# Designing an antibody Fv against a YolD-like protein

The target is a YolD-like protein from Paenibacillus: MRHISSIRLLLLHAKIAQQDVAVLTNKGKWWSGKIEKVEDQFVQLRYDHNMLVHVPISTIEEVRQS

The starting Fv, with heavy (H:) and light (L:) chains each numbered sequentially: VH: QVQLQQSGPELVRPGVSVKISCKGSGYTFTNYYMHWVKQSHAESLEWIGVIRPDFGRTNYNQKFKDKATMTVDISSSTAYLELARLTSEDSAIYYCARRQFPSPGFDYWGQGTLVTVSS VL: DIVMTQTPKFLLVSAGDKVTITCKASQSITKAVTWYQQKPGQSPKLLIYYAKDRAAGVPDRFTGSGYGTDFTFTISTVQAEDLAVYFCQQVNEYPYTFGGGTKVEIK

Predicted starting complex, target first:
Amino acid sequence: MRHISSIRLLLLHAKIAQQDVAVLTNKGKWWSGKIEKVEDQFVQLRYDHNMLVHVPISTIEEVRQS
Amino acid sequence: QVQLQQSGPELVRPGVSVKISCKGSGYTFTNYYMHWVKQSHAESLEWIGVIRPDFGRTNYNQKFKDKATMTVDISSSTAYLELARLTSEDSAIYYCARRQFPSPGFDYWGQGTLVTVSS
Amino acid sequence: DIVMTQTPKFLLVSAGDKVTITCKASQSITKAVTWYQQKPGQSPKLLIYYAKDRAAGVPDRFTGSGYGTDFTFTISTVQAEDLAVYFCQQVNEYPYTFGGGTKVEIK
Repeated sequence: MRHISSIRLLLLHAKIAQQDVAVLTNKGKWWSGKIEKVEDQFVQLRYDHNMLVHVPISTIEEVRQS
Repeated sequence: QVQLQQSGPELVRPGVSVKISCKGSGYTFTNYYMHWVKQSHAESLEWIGVIRPDFGRTNYNQKFKDKATMTVDISSSTAYLELARLTSEDSAIYYCARRQFPSPGFDYWGQGTLVTVSS
Repeated sequence: DIVMTQTPKFLLVSAGDKVTITCKASQSITKAVTWYQQKPGQSPKLLIYYAKDRAAGVPDRFTGSGYGTDFTFTISTVQAEDLAVYFCQQVNEYPYTFGGGTKVEIK
């Protein structure tokens, strides 16, 4: 499992680079989209059809950039 | 060409174990998760679990946690599924399958390994 | 576990017919459904992911739709080579459960 601060840093770098991301949660869900915000406890992703989802950073096991 | 090549069929007695191999080629083995799927008959697919090759991290379907053990050998780009204490209910075709990043689909499948547990 | 209820179990159709297969998830899975084709003697083949997106090389006659709990897979004009068992699978959360399959036969 990745350390929470390193996952948060990866998300911040991807947001600055304006790259789409895919994040895997510890329950097996992949969320794909653009990062709207990186908060202390959550990342906000723009998901399908302009929907915003809040993903708790503590549940994220993998971050991939596209 | 991406290819997943599985070991050959197994005919075993109840109570023993079997270890199935799945060799990946044509791609960077450590960049993709490997999944295992059981097919008991033509209309029955069950997800066994997933292993990430570069860390060996696993997630098992709880139904199979006491039956199946997934491992990898990075140096040979090979994933393994070991099935323990076999019964007739374990007779099936077992597939390895690669998950495409970032999509959720299993884009490449092995040819399957038939395991037959004779009484 | 999320249960994927797939209907119908069996279809006997003529070439050129429209085939419609449905999967209902026991709870919302957003768009996290995949569809597979398994021809006799072959491994499953990915057709559709994220409910509606076609995998590379998959013909236009294969389409998918849905969001939440109700999902539909369609073959607009079925061809003889489409004889197979079709499966849905949810990939919203572990374990990634499959539907019970639909056997499609061509007269």

All structures and outcomes here are computed, with each effect judged at a predicted binding interface rather than measured.

## CDR-H3 and CDR-L1

In CDR-H3, H:Arg99 rests against target Trp30, while H:Ser103 has no steady contact. What happens with H:Arg99 to Phe and H:Ser103 to Lys together?

Predicted affinity increases, and this variant becomes the running best. Neither new side chain holds a steady target contact. Instead, H:Pro104 settles against Trp30 and H:Arg52 moves its salt bridge from target Glu62 to Glu61, while CDR-L1 loses contacts with target Lys29 and Tyr47. The benefit may be indirect, and neither substitution can be credited alone.

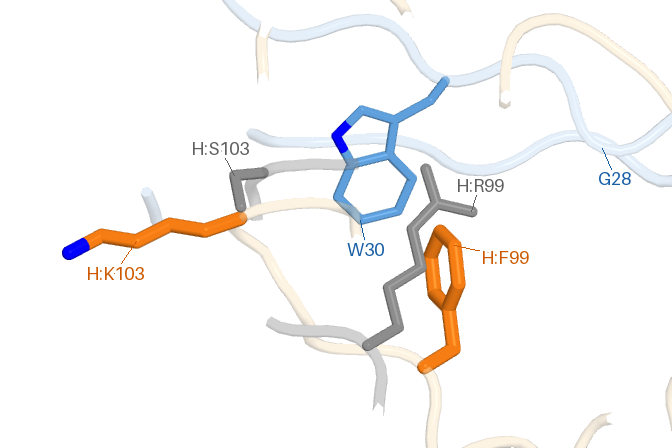
H:Arg99 to Phe and H:Ser103 to Lys near target Gly28 and Trp30, with old side chains gray, new ones orange and target residues blue. Each close-up shows one of several predicted models, with close polar atoms joined by dashes; the text follows the consensus of the predictions, so the two can differ.

L:Lys31, in CDR-L1, lies against target Asp48 and forms a salt bridge with it. How does L:Lys31 to Tyr fare?

The variant is predicted to bind worse and is set aside. Tyrosine still touches Asp48, but the salt bridge is gone, and H:Phe101 loses contact with target Trp30. A neutral ring probably cannot make up for the missing charge pair.

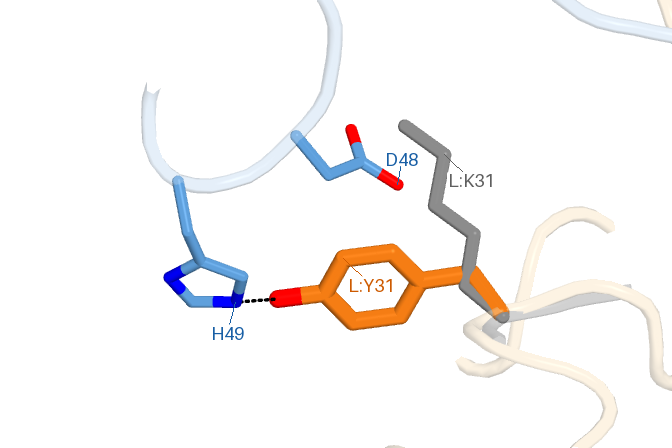
L:Lys31 to Tyr beside target Asp48 and His49.

## CDR-H1 at Glu61 and Glu62

H:Tyr33 touches target Leu24 and Glu62 and hydrogen-bonds to the latter. What does H:Tyr33 to Arg do?

This substitution is computed to be favorable and joins the running best. Arginine keeps both packing contacts and forms salt bridges with target Glu61 and Glu62. It likely suits a mixed surface, where its long stem can lie on the leucine while its charged tip meets the glutamates.

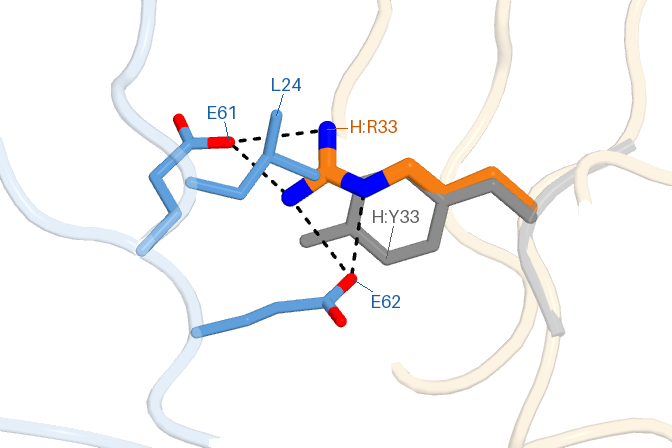
H:Tyr33 to Arg with target Leu24, Glu61 and Glu62.

## The light chain along Lys27 to Trp30

L:Ala32, in CDR-L1, sits against target Trp30, next to Lys29. What follows from L:Ala32 to Asp?

Predicted affinity decreases, so alanine stays. Aspartate forms a salt bridge with Lys29 but gives up Trp30. The Fv shifts, and H:Phe101 comes away from target Val23 and Leu24. The new charge pair seems to be worth less than the nonpolar packing it disrupts.

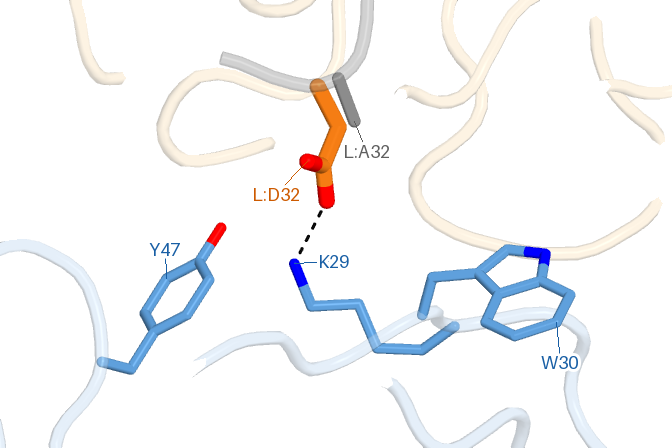
L:Ala32 to Asp near target Lys29, Trp30 and Tyr47.

In CDR-L3, L:Tyr96 lies on target Gly28 and hydrogen-bonds to its backbone. Can L:Tyr96 to Asn do the same job?

The change is computed to be unfavorable and is not kept. Asparagine makes no steady target contact, and H:Arg33 loses its packing against target Glu62. Although asparagine can form hydrogen bonds, it is probably too short to reach Gly28.

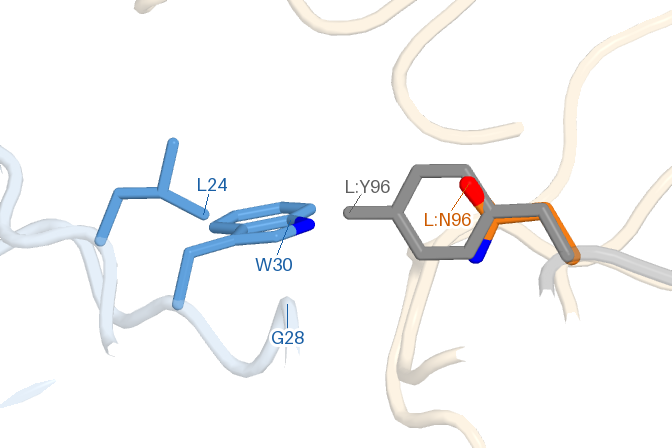
L:Tyr96 to Asn with target Leu24, Gly28 and Trp30.

Nearby, L:Tyr94 covers target Lys27 and Gly28 and shares a backbone-to-backbone hydrogen bond with Lys27. What is the effect of L:Tyr94 to Arg?

Predicted affinity decreases sharply, and the running best stands. Arginine keeps the backbone bond and the Gly28 contact, but no longer covers Lys27. It bridges to target Glu61, while the Fv shifts and H:Arg57 loses its own salt bridge there. The added arginine may simply compete for a glutamate that already has heavy-chain partners.

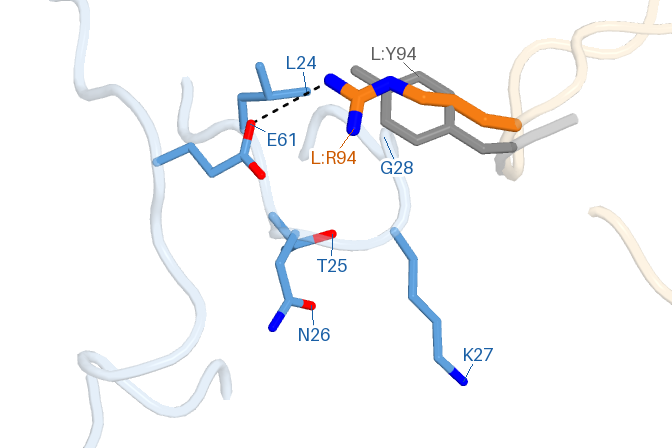
L:Tyr94 to Arg with target Leu24 through Gly28 and Glu61.

## CDR-H3 and CDR-L3

H:Phe101, in CDR-H3, nestles among target Ala22, Val23, Leu24, Trp30 and Arg64. How does H:Phe101 to Tyr, which adds only a hydroxyl, turn out?

It is predicted to bind much worse, so phenylalanine remains. Tyrosine keeps Trp30 and Arg64 but loses Ala22, Val23 and Leu24, and both H:Pro104 and L:Ala32 lose contact with Trp30. This largely nonpolar patch appears to offer neither room nor a partner for the hydroxyl.

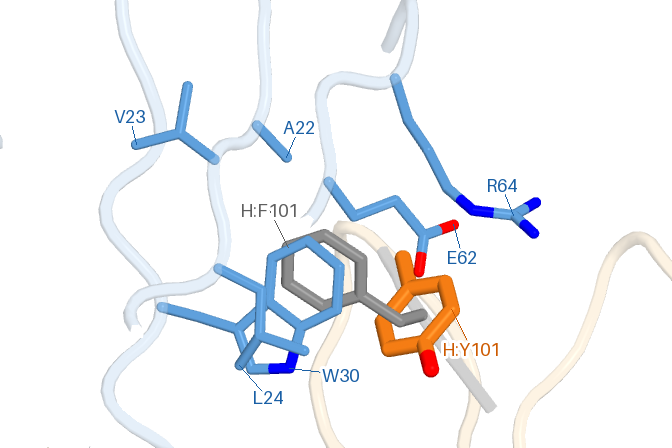
H:Phe101 to Tyr among target Ala22, Val23, Leu24, Trp30, Glu62 and Arg64.

L:Tyr96 still supplies packing and a hydrogen bond at target Gly28. What about L:Tyr96 to Met, a long, nonpolar side chain?

This variant is computed to be strongly unfavorable and is dropped. Like asparagine, methionine finds no steady contact, and H:Arg33 again loses its packing on target Glu62. Together the results suggest that the site rewards tyrosine's combination of reach, a flat ring and a hydroxyl.

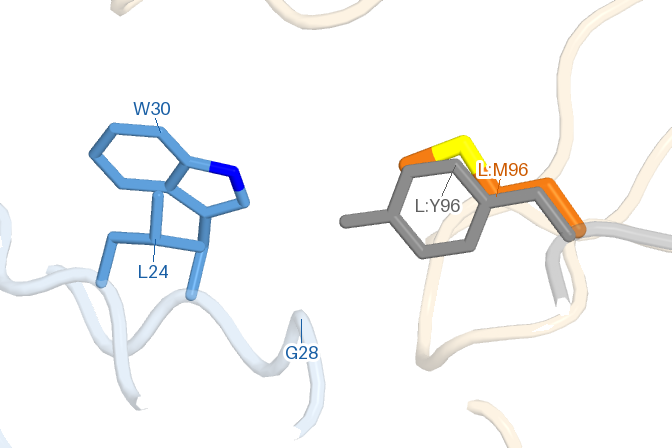
L:Tyr96 to Met with target Leu24, Gly28 and Trp30.

H:Pro102, in CDR-H3, leans on target Arg64 and Ser66. What comes of H:Pro102 to Gly?

A large decrease in predicted affinity follows, and proline is retained. Glycine only grazes target Ala22, Trp30, Ser32 and Arg64. The Fv moves, and H:Phe101 loses Ala22 and Val23. Proline's rigid backbone probably helps hold the neighboring phenylalanine in place.

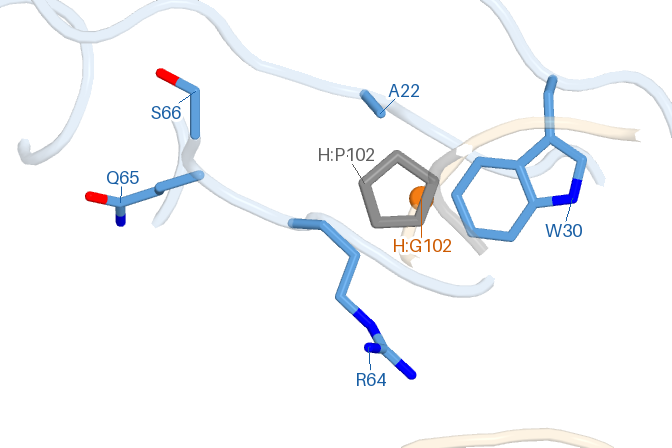
H:Pro102 to Gly near target Ala22, Trp30, Arg64, Gln65 and Ser66.

In CDR-L3, L:Glu93 forms a salt bridge with target Lys29. Does L:Glu93 to Leu help or hurt?

The variant is predicted to bind worse and is not carried forward. Leucine lies against Lys29, and L:Asn92 gains packing and a hydrogen bond with the same lysine. These contacts apparently do not repay the lost salt bridge.

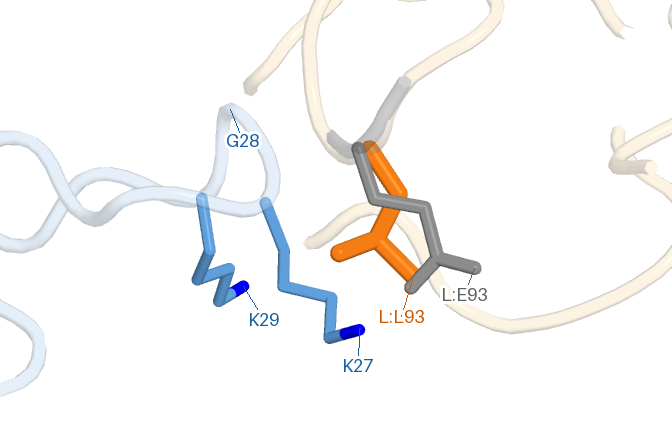
L:Glu93 to Leu beside target Lys27, Gly28 and Lys29.

H:Phe99, in CDR-H3, only brushes target Leu24. How does H:Phe99 to Leu compare?

The substitution is computed to be unfavorable, leaving the running best unchanged. Leucine gains contact with target Trp30, but the Fv shifts. H:Arg33 loses its salt bridge to target Glu61 and its packing on Glu62, and H:Phe101 leaves target Ala22. Phenylalanine at position 99 may matter mostly for how it positions other residues.

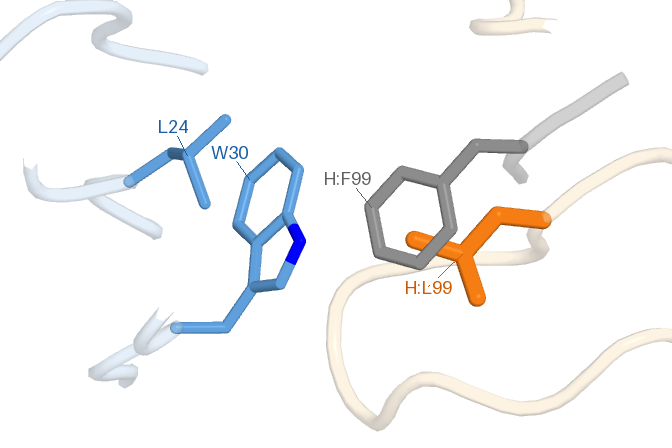
H:Phe99 to Leu near target Leu24 and Trp30.

H:Gly105, further along CDR-H3, has no steady contact with the target. What does H:Gly105 to Ala bring?

Predicted affinity increases, making this the running best. Alanine has no steady contact either, and H:Pro102 loses its contact with target Ser66, so the contacts do not explain the gain. One possibility is that alanine restricts the loop's flexibility.

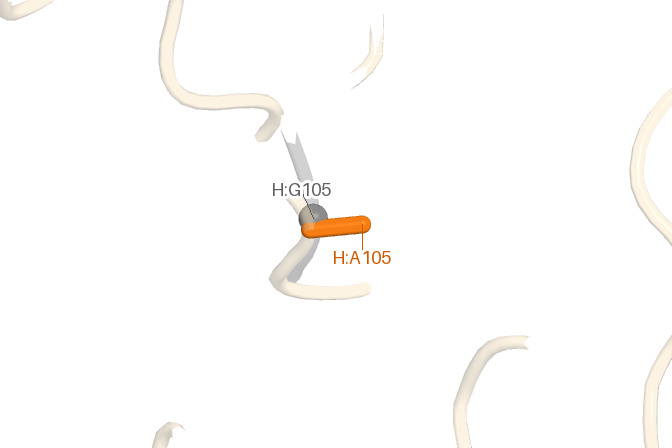
H:Gly105 to Ala, with no target residue close enough to be drawn.

## Around Trp30 and Asp48

H:Pro104 rests on target Trp30. L:Lys31 now touches both Trp30 and target Asp48, keeping its salt bridge to the latter. What happens when H:Pro104 to Gly is paired with L:Lys31 to Tyr?

The pair is predicted to bind much worse, and neither substitution is kept. Glycine hardly reaches Trp30, and tyrosine retains only the packing on Asp48. L:Ala32 also loses Trp30, and H:Phe101 loses a backbone hydrogen bond with target Arg64. The tyrosine was already unfavorable in an earlier background. Removing proline may add to the cost, but it is never tested alone.

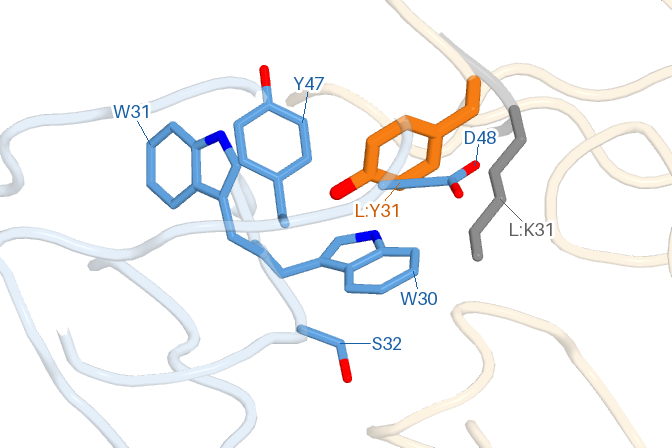
L:Lys31 to Tyr near target Trp30, Trp31, Ser32, Tyr47 and Asp48.

In CDR-L1, L:Thr30 makes only glancing contact with target Asp48, and L:Ala32 sits on target Trp30. How do L:Thr30 to Asp and L:Ala32 to Asp fare together?

They are computed to be strongly unfavorable, so the running best holds. L:Asp30 scarcely touches target Lys29 and Trp31, while L:Asp32 trades Trp30 for a salt bridge with Lys29. Both H:Arg33 and H:Arg52 lose their salt bridges to target Glu61, suggesting a disturbance across the interface. This variant cannot separate the effects of the two aspartates.

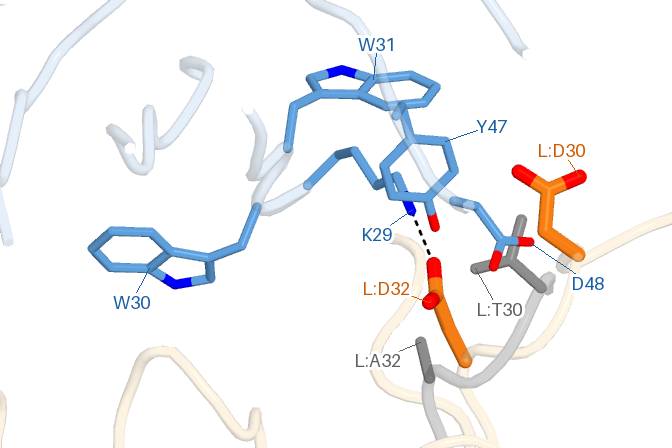
L:Ala32 to Asp and L:Thr30 to Asp near target Lys29, Trp30, Trp31, Tyr47 and Asp48.

With H:Ala105 in the background, what does L:Ala32 to Asp do alone, again replacing the methyl group that touches target Trp30?

Predicted affinity decreases steeply, and the variant is discarded. Aspartate lies against target Lys29 and bridges to it, but the Trp30 contact disappears. H:Arg52 loses its salt bridge to target Glu61, H:Asn59 its hydrogen bond to the target Asn26 backbone, and H:Phe101 its contact with target Val23. This substitution is enough for a large predicted loss without L:Asp30, probably because a charge fits poorly beside the tryptophan.

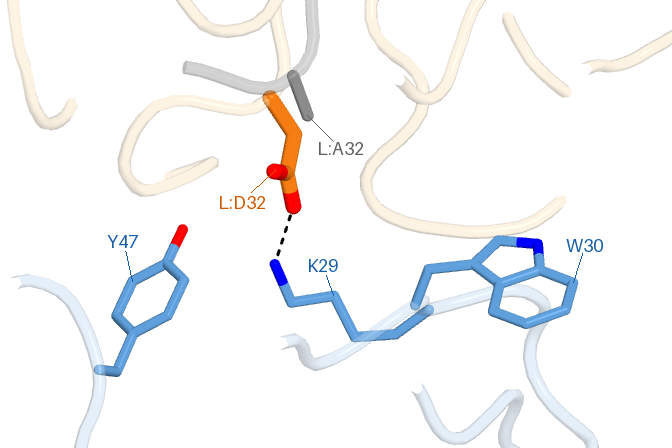
L:Ala32 to Asp with target Lys29, Trp30 and Tyr47.

## What the predictions favor

The best design overall carries H:Tyr33 to Arg, H:Arg99 to Phe, H:Ser103 to Lys and H:Gly105 to Ala, with the light chain unchanged. It is predicted to bind much better than the starting Fv, and its interface is modelled with confidence.

Its sequence is: VH: QVQLQQSGPELVRPGVSVKISCKGSGYTFTNYRMHWVKQSHAESLEWIGVIRPDFGRTNYNQKFKDKATMTVDISSSTAYLELARLTSEDSAIYYCARFQFPKPAFDYWGQGTLVTVSS VL: DIVMTQTPKFLLVSAGDKVTITCKASQSITKAVTWYQQKPGQSPKLLIYYAKDRAAGVPDRFTGSGYGTDFTFTISTVQAEDLAVYFCQQVNEYPYTFGGGTKVEIK

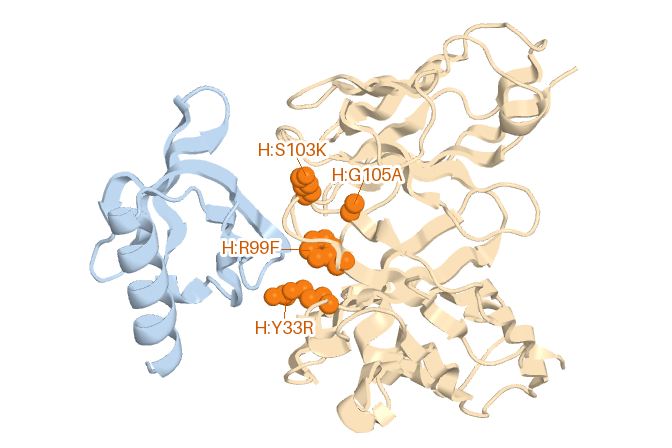
The whole final complex, with the target pale blue, the binder pale orange and side chains that differ from the start as orange spheres.

The predictions favor close, nonpolar packing on the target's Ala22, Val23, Leu24 and Trp30. H:Phe101 spans this patch, with H:Pro102 beside it on target Arg64, while H:Pro104 and the small L:Ala32 help enclose Trp30. Along target Lys27 and Gly28, they favor tyrosines at L:94 and L:96.

Around that center, they favor complementary charges: arginine at H:33 for target Glu61 and Glu62, alongside H:Arg52 and H:Arg57 at Glu61, lysine at L:31 for target Asp48, and glutamate at L:93 for target Lys29. Phenylalanine at H:99 and alanine at H:105 are also preferred, apparently for indirect reasons.

The changes to avoid, by these predictions, are a hydroxyl on H:Phe101, glycine in place of H:Pro102, loss of the L:94 or L:96 tyrosines, and neutral replacements for L:Lys31 or L:Glu93. New salt bridges that displace existing contacts, as with aspartate at L:32 or arginine at L:94, are also predicted to weaken binding.